# HC and LC contacts on pyrimidine/purine nucleoside phosphorylase from Gallionella sp.

The target is pyrimidine/purine nucleoside phosphorylase from Gallionella sp.; the sequence shown may be one domain of it.

Target: MSDKFENVSVGKIANVFFDGKCVSHSVYFADGTRKTCGVIMPNSQLNFEVGVPELMEITGGTCQVKIKGESAFKTYTAGTSFKVAENSSFDIHAGADAVNYVCSFG

Starting antibody Fv, heavy chain (HC) then light chain (LC): VH: EVQLVESGGGLVQPGRSLTLSCGASGFTFSNFPMHWVRQAPGKGLEWVSGISSEGGRTGYADSVKGRFIISRDNAKNSLYLHMRSLTAEDTALYYCAKILLNSPGQLRGLGYWGQGTLVTVSS VL: QSVLTQPPSVSAAPGQKVAISCSGSTSIVDDNLISWYQQFPGTAPKLLLYDDIFRPSGIPDRFSGSKSGTSATLGITGLQTGDEAVYFCSTWVKRLNVGLFGGGTKLTVL

Computed backbone of the complex, before any changes:
């Protein structure tokens, strides 16, 4: 159980969303897949749309998430995850602490 | 449904200024970066400018840097392109464009485009 | 000069396949993600592919993308006469905060 990826390439230039409220780096694995490793800044209420299915793994902090079609926000903490179906969306709210995540695609 | 409607194009003399507008609807405008792309008659596409969702970061093509200013008014769901010191090389159809998706790994595919507004710079 | 290079034209018969290349420097093509657009005369461009390989909803799987090093490729299989259009590659250059388009490739189906 490591907080590190092993044997990966990392894009040096960040992906910046919502004027800096969400920032991530692309991480490239030997099998050719890509993930992003990122942070949502404290006190952010963001909406993301997805094309292909995405897995959001929360690696630090606590957030509230409402996936399109669900009736209520749910709490996700470090070590928990949620999946978003293709062509869907989710709202994610960070409280007083930053939220760290890994996003996988496909 | 996402709609982008450009306006403000027209015939203008070289050296003059013009402001283009793009009205957006069908999505939460303040969640998305926005872009201007132009196409001279019979030519390819040229990215002109982009602006972040809250307006804190802008980018410009070298051909327009220092002459054009992109701005947005999120309360009015509007994107603007303020063009100064126009030359004949700025003659083009100007498109307002929105990225397809704003996902945690998503980048800059321009999924939605307006009809364009024609700017003709002629003496 | 810039920066994404495409062949000016390609052609093939209906039912065949074509590949359209898009090349540039490492800092442009390898380091960033490529999008592809289709444009018919008199219409706005239509997004075919984003992030090198993904299709927006509604784009048939006979359109595919790949990227190796400094070259990206749009593949079209089962070519139809309705595919005759101009195809542009594009990227967002994160380091410079600018967008780029290739010069476009005219596909003729004959």
């Amino acid at each position: 159980m490591s907080d590190k990826f092993e044997n990966v390439s990392v894009g040096k230039i960040a992906n910046v969303f919502f004027d800096g409220k969400c920032v991530s780096h692309s991480v490239y694995f030997a099998d050719g897949t890509r993930k992003t490793c990122g942070v949502i800044m404290p006190n952010s209420q963001l909406n993301f749309e997805v094309g292909v299915p995405e897995l959001m793994e929360i690696t630090g902090g606590t957030c509230q998430v409402k996936i399109k079609g669900e009736s209520a926000f749910k709490t996700y903490t470090a070590g928990t995850s949620f999946k978003v179906a293709e062509n869907s969306s989710f709202d994610i709210h960070a409280g007083a602490d930053a939220v760290n995540y890994v996003c996988s695609f496909g | 449904e996402v709609q982008l409607v450009e306006s403000g194009g027209g015939l203008v003399q070289p050296g003059r200024s013009l402001t283009l507008s793009c009205g957006a609807s069908g999505f939460t405008f303040s969640n998305f970066p926005m872009h201007w792309v132009r196409q001279a008659p019979g030519k390819g596409l040229e990215w002109v400018s982009g602006i972040s969702s809250e307006g804190g970061r802008t980018g410009y093509a070298d051909s327009v840097k220092g002459r054009f200013i992109i701005s947005r008014d999120n309360a009015k769901n509007s994107l603007y392109l303020h063009m100064r010191s126009l030359t004949a090389e700025d003659t083009a159809l100007y498109y307002c464009a929105k990225i397809l998706l704003n996902s945690p790994g998503q980048l800059r595919g321009l999924g939605y485009w307006g009809q364009g507004t024609l700017v003709t710079v002629s003496s | 000069q810039s920066v994404l290079t495409q062949p000016p034209s390609v052609s093939a018969a209906p039912g065949q396949k074509v590949a359209i290349s898009c090349s540039g420097s490492t800092s442009i093509v390898d380091d960033n993600l490529i999008s592809w657009y289709q444009q018919f005369p008199g219409t706005a461009p239509k997004l075919l592919l984003y992030d090198d390989i993904f299709r927006p909803s509604g784009i048939p799987d006979r359109f595919s993308g790949s990227k190796s090093g400094t070259s990206a490729t749009l593949g079209i299989t089962g070519l139809q006469t309705g595919d005759e259009a101009v195809y542009f590659c594009s990227t967002w250059v994160k380091r410079l905060n600018v967008g780029l388009f290739g010069g476009g490739t005219k596909l003729t189906v004959l």

All structures and binding outcomes described here are computed by a model; none has been measured. Residues are numbered sequentially along each chain, not by an antibody scheme.

## CDR-H2 and CDR-H3 across D19 and E49

The first mutant carries three HC replacements: E54Q in CDR-H2, and S103M and L107F in CDR-H3. In the parent, HC E54 makes a backbone H-bond to target D19, packs against it, and forms a salt bridge with target K21. HC S103 pairs backbone to backbone with target E49, packs on V50 and H-bonds to target E54. HC L107 rests on N15. Our model suggests that E54Q, S103M and L107F together hinder recognition of the target, so the parent is kept. Q54 holds its D19 contacts but loses the salt bridge, M103 packs on V50, E54 and F105 of the target, and F107 has no lasting contact. Loss of the charge pair with K21 is a plausible contributor, though the three replacements are not separated.

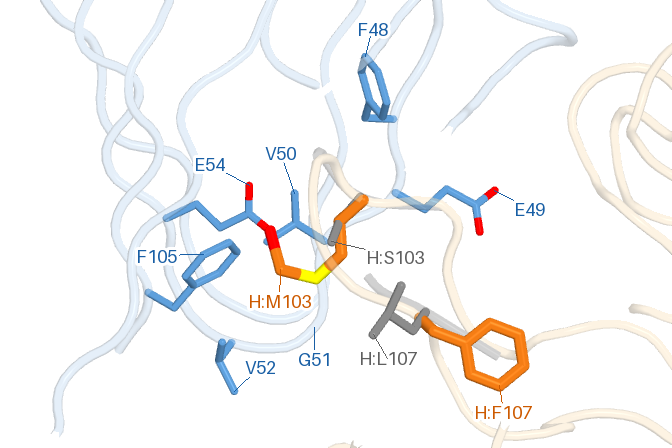
HC S103M and L107F near target E49, V50, E54 and F105, with the old side chains in gray, the new ones in orange and the target's residues in blue. Each close-up shows one of several predicted models, with close polar atoms joined by dashes; the description keeps to bonds found in a majority of the models.

The second mutant combines HC S103K and P104L with LC Y50W. HC P104 fills a largely hydrophobic pocket formed by target F48, M56, F90, Y101 and C103, while LC Y50, a framework residue, only grazes G51 and V52. Entry — S103K, P104L and Y50W, binder against the target: a large predicted regression from the parent, which stays in place. K103 gains a salt bridge with target E54, and W50 packs on V52, but L104 leaves the pocket and keeps only a light touch on F17. The emptied pocket probably outweighs the new charge pair.

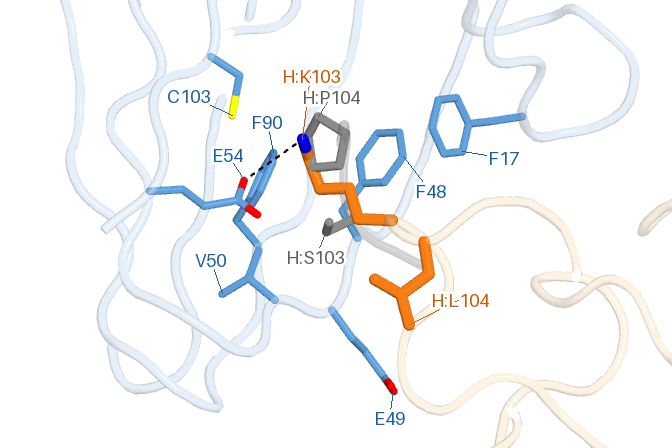
HC S103K and P104L beside target F48, E54, F90 and C103.

The next mutant has one replacement, HC E54S, at the CDR-H2 residue that bonds to D19 and pairs with K21. When introduced into this binder, E54S is predicted to impair binding to the target, and the parent is retained. S54 keeps the backbone H-bond to D19 and adds a side-chain one, but the K21 salt bridge is gone, as are the backbone H-bonds from HC S53 and G56 to D19. A likely reason is that serine has no charge to offer K21.

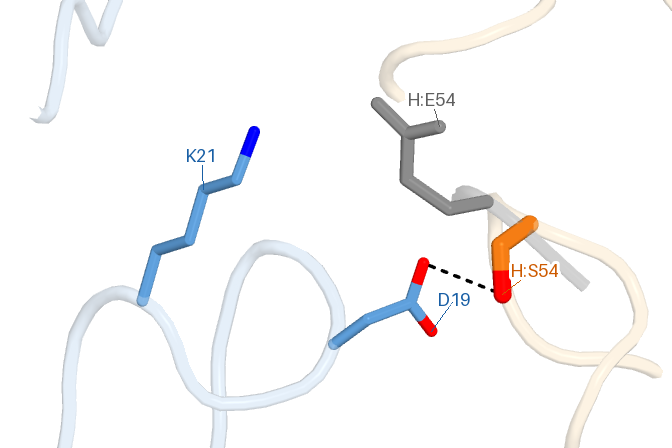
HC E54S facing target D19 and K21.

## The E49 strand and the LC side

This mutant pairs HC L101R, in CDR-H3, with LC D51M, in CDR-L2. HC L101 packs on target E49 and V50; LC D51 forms a salt bridge with target R34. For L101R with D51M, the consequence for complex formation with the target is a predicted loss, and the parent does not change. R101 still packs on E49 and V50, but M51 has only a faint contact with R34, and LC K94 drops its side-chain H-bond to the backbone of I13. Methionine cannot replace the charge pairing of aspartate with R34, which may explain part of the result.

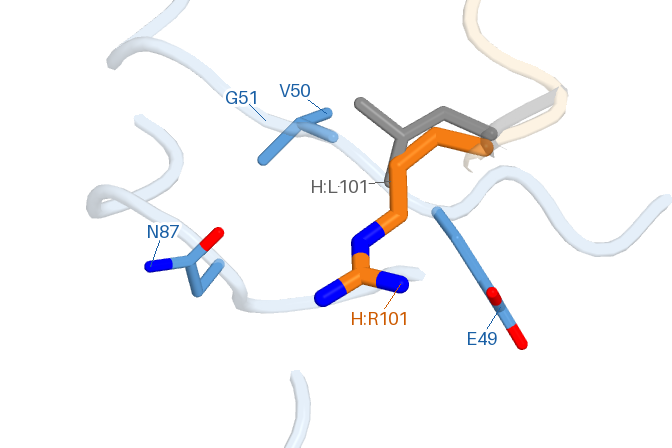
HC L101R near target E49, V50 and G51.

Three replacements with little direct contact come next: HC L100P and R108K in CDR-H3, and LC V29I in CDR-L1. HC L100 brushes E49, HC R108 brushes V16, and LC V29 does not reach the target. Computed L100P, R108K and V29I vs. the parent; the predicted outcome is negative for binding, and the parent carries on. P100 still brushes E49, K108 loses its slight contact, and I29 remains away from the target. Elsewhere, HC E54 sits close to the like charge of D19, and the K94 bond to I13 is lost. The contacts at the replaced positions do not account for the result.

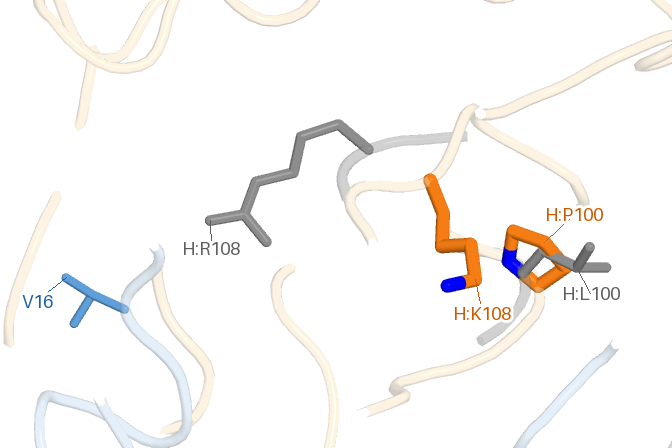
HC L100P and R108K, with target V16 drawn.

## The D19 loop and its surroundings

HC S52N is a single replacement in CDR-H2, where S52 H-bonds to target D19 through its side chain. Comment attached to S52N: it seems to hurt predicted binding, and the parent is unchanged. N52 preserves the H-bond to D19, yet HC S53 loses both its backbone and side-chain bonds there, and HC E54 loses its backbone bond and sits near D19 as a like charge. LC L33 gains packing on R34. The larger asparagine probably disturbs its neighbors, costing more than its own retained bond is worth.

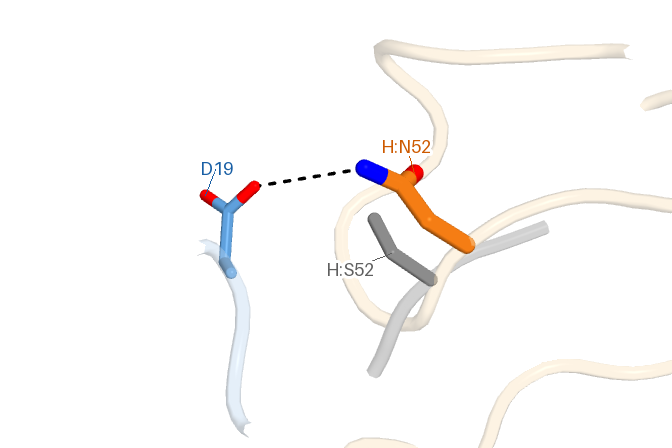
HC S52N at target D19.

The next mutant joins HC G56S in CDR-H2 with LC F54Y in CDR-L2. HC G56 gives D19 a backbone H-bond, and LC F54 packs on V52. Our model suggests that G56S with F54Y enhances recognition of the target, and this mutant becomes the parent. S56 keeps the backbone bond and adds a side-chain H-bond and packing on D19; Y54 still packs on V52. HC Q106 now packs on N15 and F17, while HC S53 gives up its side-chain bond to D19. Serine's polar hydroxyl is a reasonable match for the acidic D19, but the two replacements are untested apart.

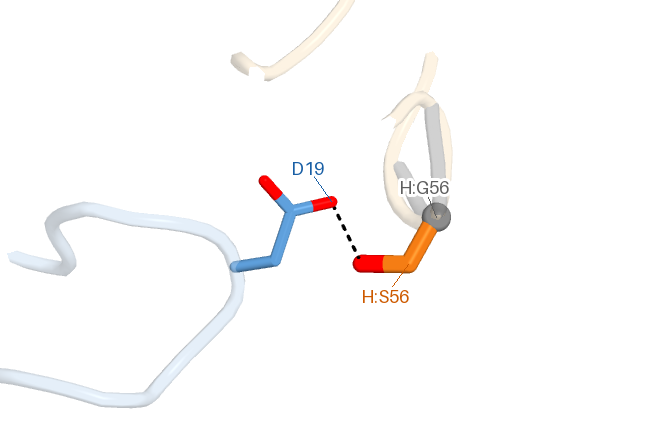
HC G56S at target D19.

On this new parent, HC P33E and R57Y are combined with LC Y54L. HC P33, in CDR-H1, does not touch the target; HC R57, in CDR-H2, lightly touches V16 and D19; LC Y54 packs on V52. Entry — P33E, R57Y and Y54L, binder against the target: a predicted regression from the parent, which is kept. E33 remains out of contact, Y57 packs on D19, and L54 still packs on V52. HC S53 regains its side-chain bond to D19, but HC Q106 no longer packs on F17. Removing a positive charge from beside D19 may contribute; the mixture leaves this uncertain.

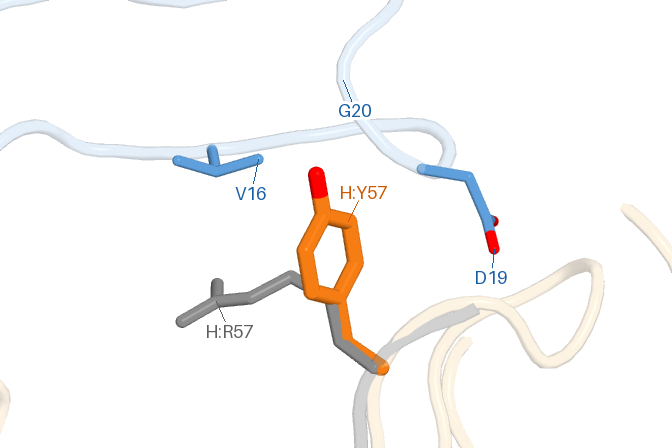
HC R57Y near target V16, D19 and G20.

## The CDR-H3 tip, F17 and the hydrophobic pocket

HC Q106V is tested alone. In the parent, Q106 packs on target N15 and F17, and its side chain H-bonds to the backbone of V16. When introduced into this binder, Q106V is predicted to improve binding to the target, and it is carried forward. V106 keeps the packing on N15 and F17 while giving up the H-bond. A nonpolar side chain probably suits the contact with F17 better than the amide does.

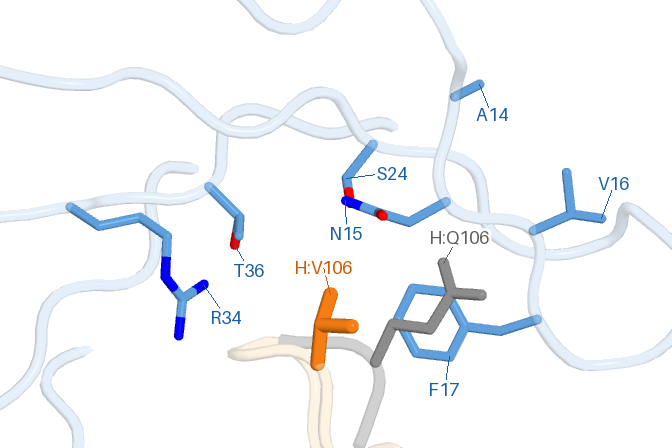
HC Q106V beside target N15, V16 and F17.

HC P104Y, another single replacement, returns to the pocket. P104 now packs on F48, M56, F90 and C103 and makes a backbone H-bond to T36. For P104Y, the consequence for complex formation with the target is a large predicted loss, and the parent stands. Y104 touches only the margins of F17, E54 and F105 of the target. HC N102 trades its backbone pairing with E49 for side-chain H-bonds to the backbones of N47 and E49, and HC V106 leaves N15 and F17. Tyrosine is probably too large for the space proline occupies.

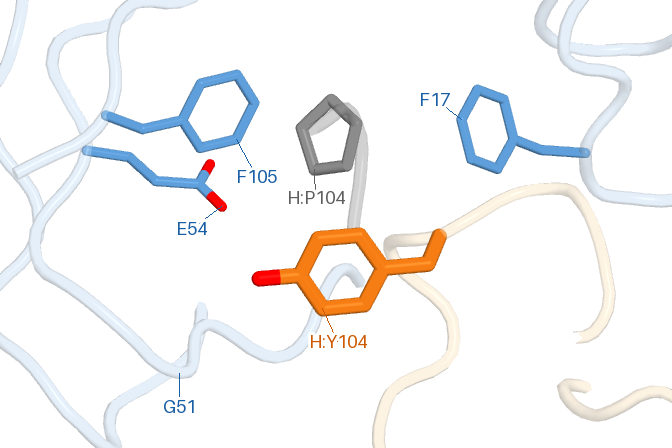
HC P104Y near target F17, G51, E54 and F105, with the old binder laid onto the new pose.

HC S103D and G105P are introduced together. S103 H-bonds to target E54, and G105 makes a backbone H-bond to target R34. Computed S103D and G105P vs. the parent; the predicted outcome is strongly negative for binding, and the parent is kept. D103 pairs with the E49 backbone and packs on V50, but it lies near the like charge of target E54. P105 exchanges the R34 bond for a backbone H-bond to N15 and packs on F105, while HC P104 loses T36 and M56. Repulsion between D103 and target E54 is a likely factor, not an isolated one.

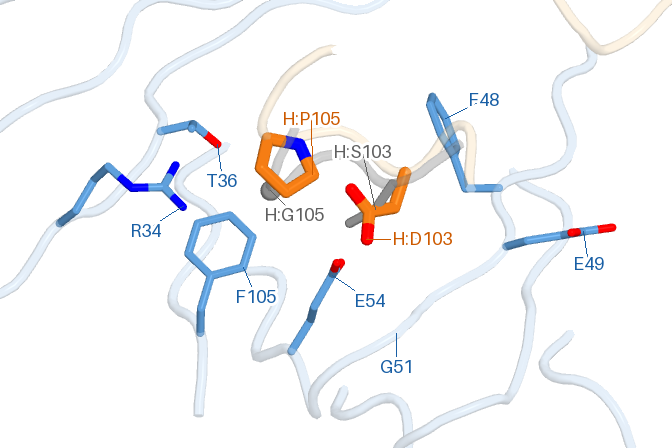
HC S103D and G105P among target R34, E49, E54 and F105.

This mutant carries HC S56A and G105K with LC R95Y. S56 bonds to D19 through both backbone and side chain and packs on it; G105 has its backbone bond to R34; LC R95, in CDR-L3, packs on I13. Comment attached to S56A, G105K and R95Y: together they seem to hurt predicted binding, and the parent is unchanged. A56 loses only the side-chain H-bond, and Y95 still packs on I13. K105 keeps the backbone bond and packs on R34, E54, C103 and S104 of the target. Its positive charge beside R34 is a plausible penalty despite that added packing.

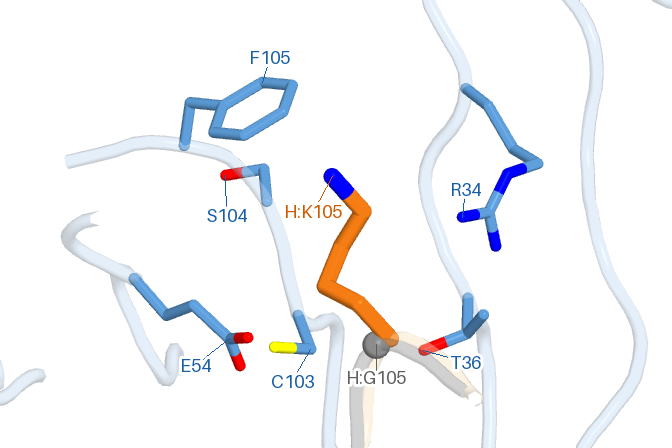
HC G105K near target R34, E54, C103 and S104.

HC L101E and P104A form the next mutant. L101 packs on E49 and V50, and P104 occupies the pocket. Our model suggests that L101E with P104A hinders recognition of the target, so the parent remains. E101 packs on E49 and G51 but not V50. A104 keeps the backbone bond to T36 and contacts with F48 and C103, but loses M56 and F90. HC V106 gains a backbone bond to R34 and HC L107 packs on V52 and F105, while HC N31 loses F18 and LC K94 loses its bond to I13. Alanine is probably too small to fill the pocket as proline does, though E101 may share the cost.

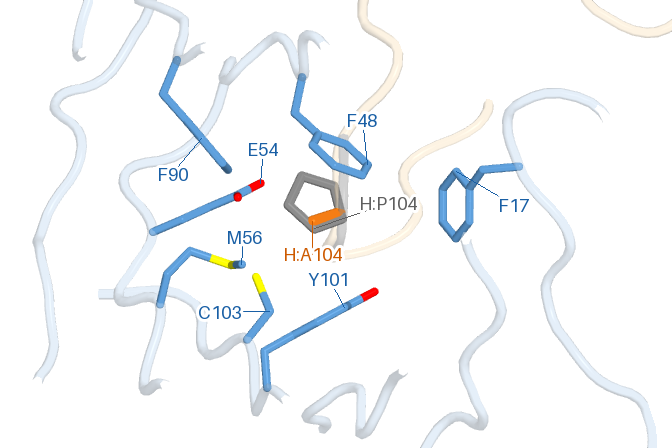
HC P104A in the pocket lined by target F48, M56, F90 and C103.

## CDR-H2 and CDR-H3 side by side

Three HC replacements arrive together: S53T in CDR-H2, and L101F and G105A in CDR-H3. S53 and G105 make backbone H-bonds to D19 and R34 respectively, and L101 packs on E49 and V50. Entry — S53T, L101F and G105A, binder against the target: a predicted improvement on the parent, and the mutant takes its place. T53 packs on F18 and bonds to D19 through both backbone and side chain. F101 extends its packing to G51, and A105 keeps the R34 bond while packing on F105. HC S103 also packs on V50. Extra nonpolar surface is the likely common thread, with the individual shares unknown.

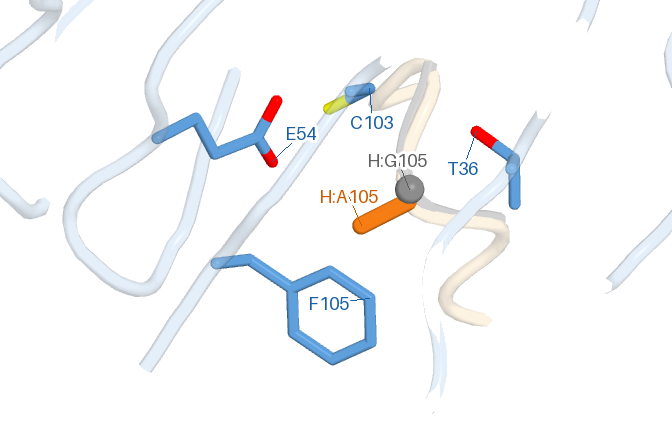
HC G105A near target T36, E54, C103 and F105.

From this parent, HC N102E and P104D are made together. N102 H-bonds through its side chain to the backbones of N47 and E49, packs on F48 and pairs backbone to backbone with E49; P104 sits in the pocket. When introduced into this binder, N102E and P104D are predicted to impair binding to the target severely, and the parent is retained. E102 packs on F17 and F18 and keeps only the backbone pairing. D104 H-bonds to S24, T36 and Y101 but gives up F48, M56, F90 and C103. HC A105 loses R34, and HC V106 loses N15 and F17. An acidic side chain is probably a poor substitute for proline among these nonpolar residues, even with new H-bonds.

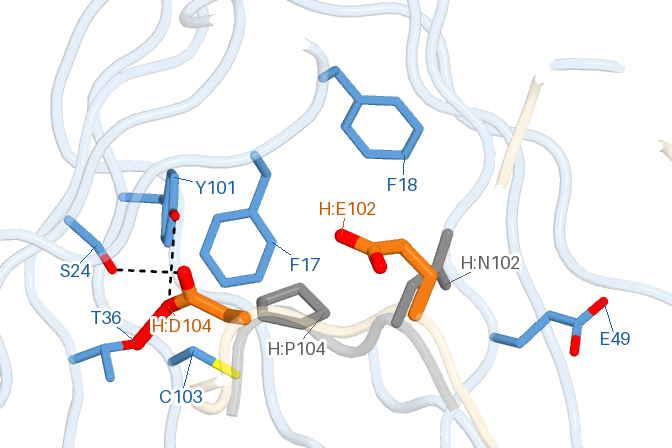
HC N102E and P104D among target F17, F18, S24, T36, E49 and Y101.

The next mutant carries HC T53N, S56K and A105L. T53 and S56 both bond to D19 through backbone and side chain, and A105 bonds to R34 and packs on F105. For T53N, S56K and A105L, the consequence for complex formation with the target is no predicted difference, and the parent is kept. N53 still packs on F18 but loses its D19 bonds, and K56 loses its side-chain bond. HC E54 and G55 also lose contacts with D19. L105 keeps its R34 bond and packs on K35, E54, C103, S104 and F105 of the target, while LC Y54 reaches F105. The broader nonpolar packing of leucine may offset the losses at D19.

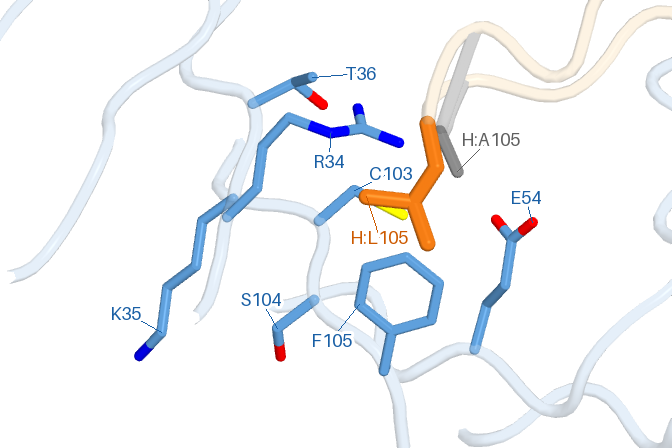
HC A105L near target R34, K35, E54, C103, S104 and F105.

HC S56H and S103A are paired next. S56 holds D19, while S103 pairs with E49, packs on V50 and H-bonds to target E54. Computed S56H and S103A vs. the parent; the predicted outcome is flat for binding, and the parent stays. H56 only packs on D19, and HC T53 loses both of its bonds there. A103 keeps the E49 pairing and V50 packing without the E54 bond. The contacts do not show what makes up for these losses.

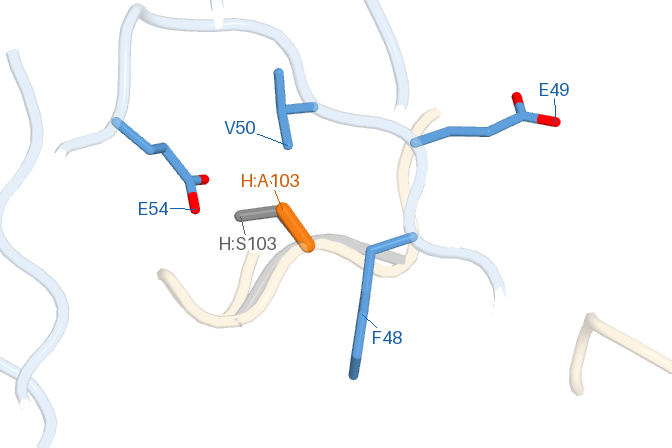
HC S103A near target E49, V50 and E54.

Another mutant combines HC T53R with N102H. T53 packs on F18 and bonds to D19; N102 bonds to the backbones of N47 and E49 and packs on F48. Comment attached to T53R and N102H: together they seem to hurt predicted binding badly, and the parent is unchanged. R53 forms a salt bridge with D19. H102 packs on F18 and keeps the E49 backbone pairing, but loses its side-chain bonds and F48. HC N31, F32 and S52 also lose their contacts with F18, E49 and D19. One new charge pair probably cannot repay so many losses.

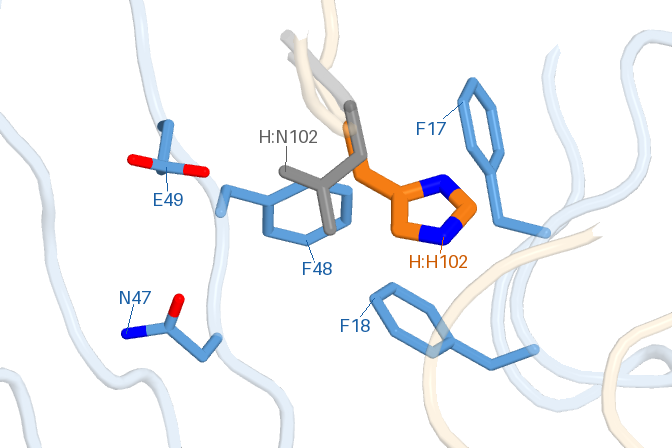
HC N102H near target F17, F18, N47, F48 and E49.

## The resulting design

The best design overall is the S53T, L101F and G105A mutant, which also carries HC G56S and Q106V and LC F54Y. It is predicted to bind far better than the starting design.

Final design, HC then LC: VH: EVQLVESGGGLVQPGRSLTLSCGASGFTFSNFPMHWVRQAPGKGLEWVSGISTEGSRTGYADSVKGRFIISRDNAKNSLYLHMRSLTAEDTALYYCAKILFNSPAVLRGLGYWGQGTLVTVSS VL: QSVLTQPPSVSAAPGQKVAISCSGSTSIVDDNLISWYQQFPGTAPKLLLYDDIYRPSGIPDRFSGSKSGTSATLGITGLQTGDEAVYFCSTWVKRLNVGLFGGGTKLTVL

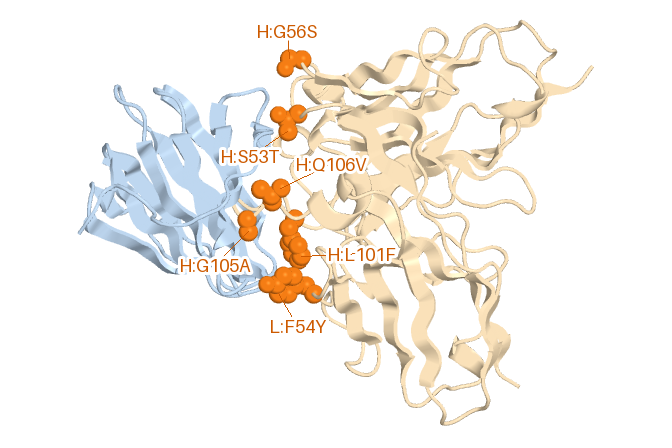
The whole final complex, with the target in pale blue, the binder in pale orange and the side chains that differ from the start as orange spheres.

## What this target wants from a binder

The predictions favor a CDR-H3 centered on HC P104. The pocket of F48, M56, F90 and C103 wants a compact, nonpolar side chain: tyrosine fails there alone, and leucine, alanine and aspartate all appear in losing combinations. Beside it, N102 is best left as asparagine, since both mutants that replace it do far worse, though each carries a second change.

Position 101 favors a nonpolar side chain over E49 and V50; phenylalanine appears in a gain, arginine and glutamate in losses. Position 106 favors valine against N15 and F17, the clearest single gain. Position 105 tolerates small or nonpolar side chains that keep the backbone bond to R34, while lysine and proline appear in losses. At 103, alanine appears in a neutral mutant, and methionine, lysine and aspartate in losing ones.

In CDR-H2, the acidic D19 favors small polar side chains: S52, T53 and S56. S52N alone is harmful, whereas changes at 53 and 56 give mixed results in combination. HC E54 is worth keeping, because E54S alone is harmful, although its K21 salt bridge is not among the final design's contacts. On LC, D51 offers a charge partner for R34, Y54 packs on V52, and K94 and R95 cover the I13 edge; their individual worth is less certain.

The predictions advise against emptying or overfilling the P104 pocket, placing acid near target E54 or a positive charge near R34, and trading several established contacts for one new salt bridge.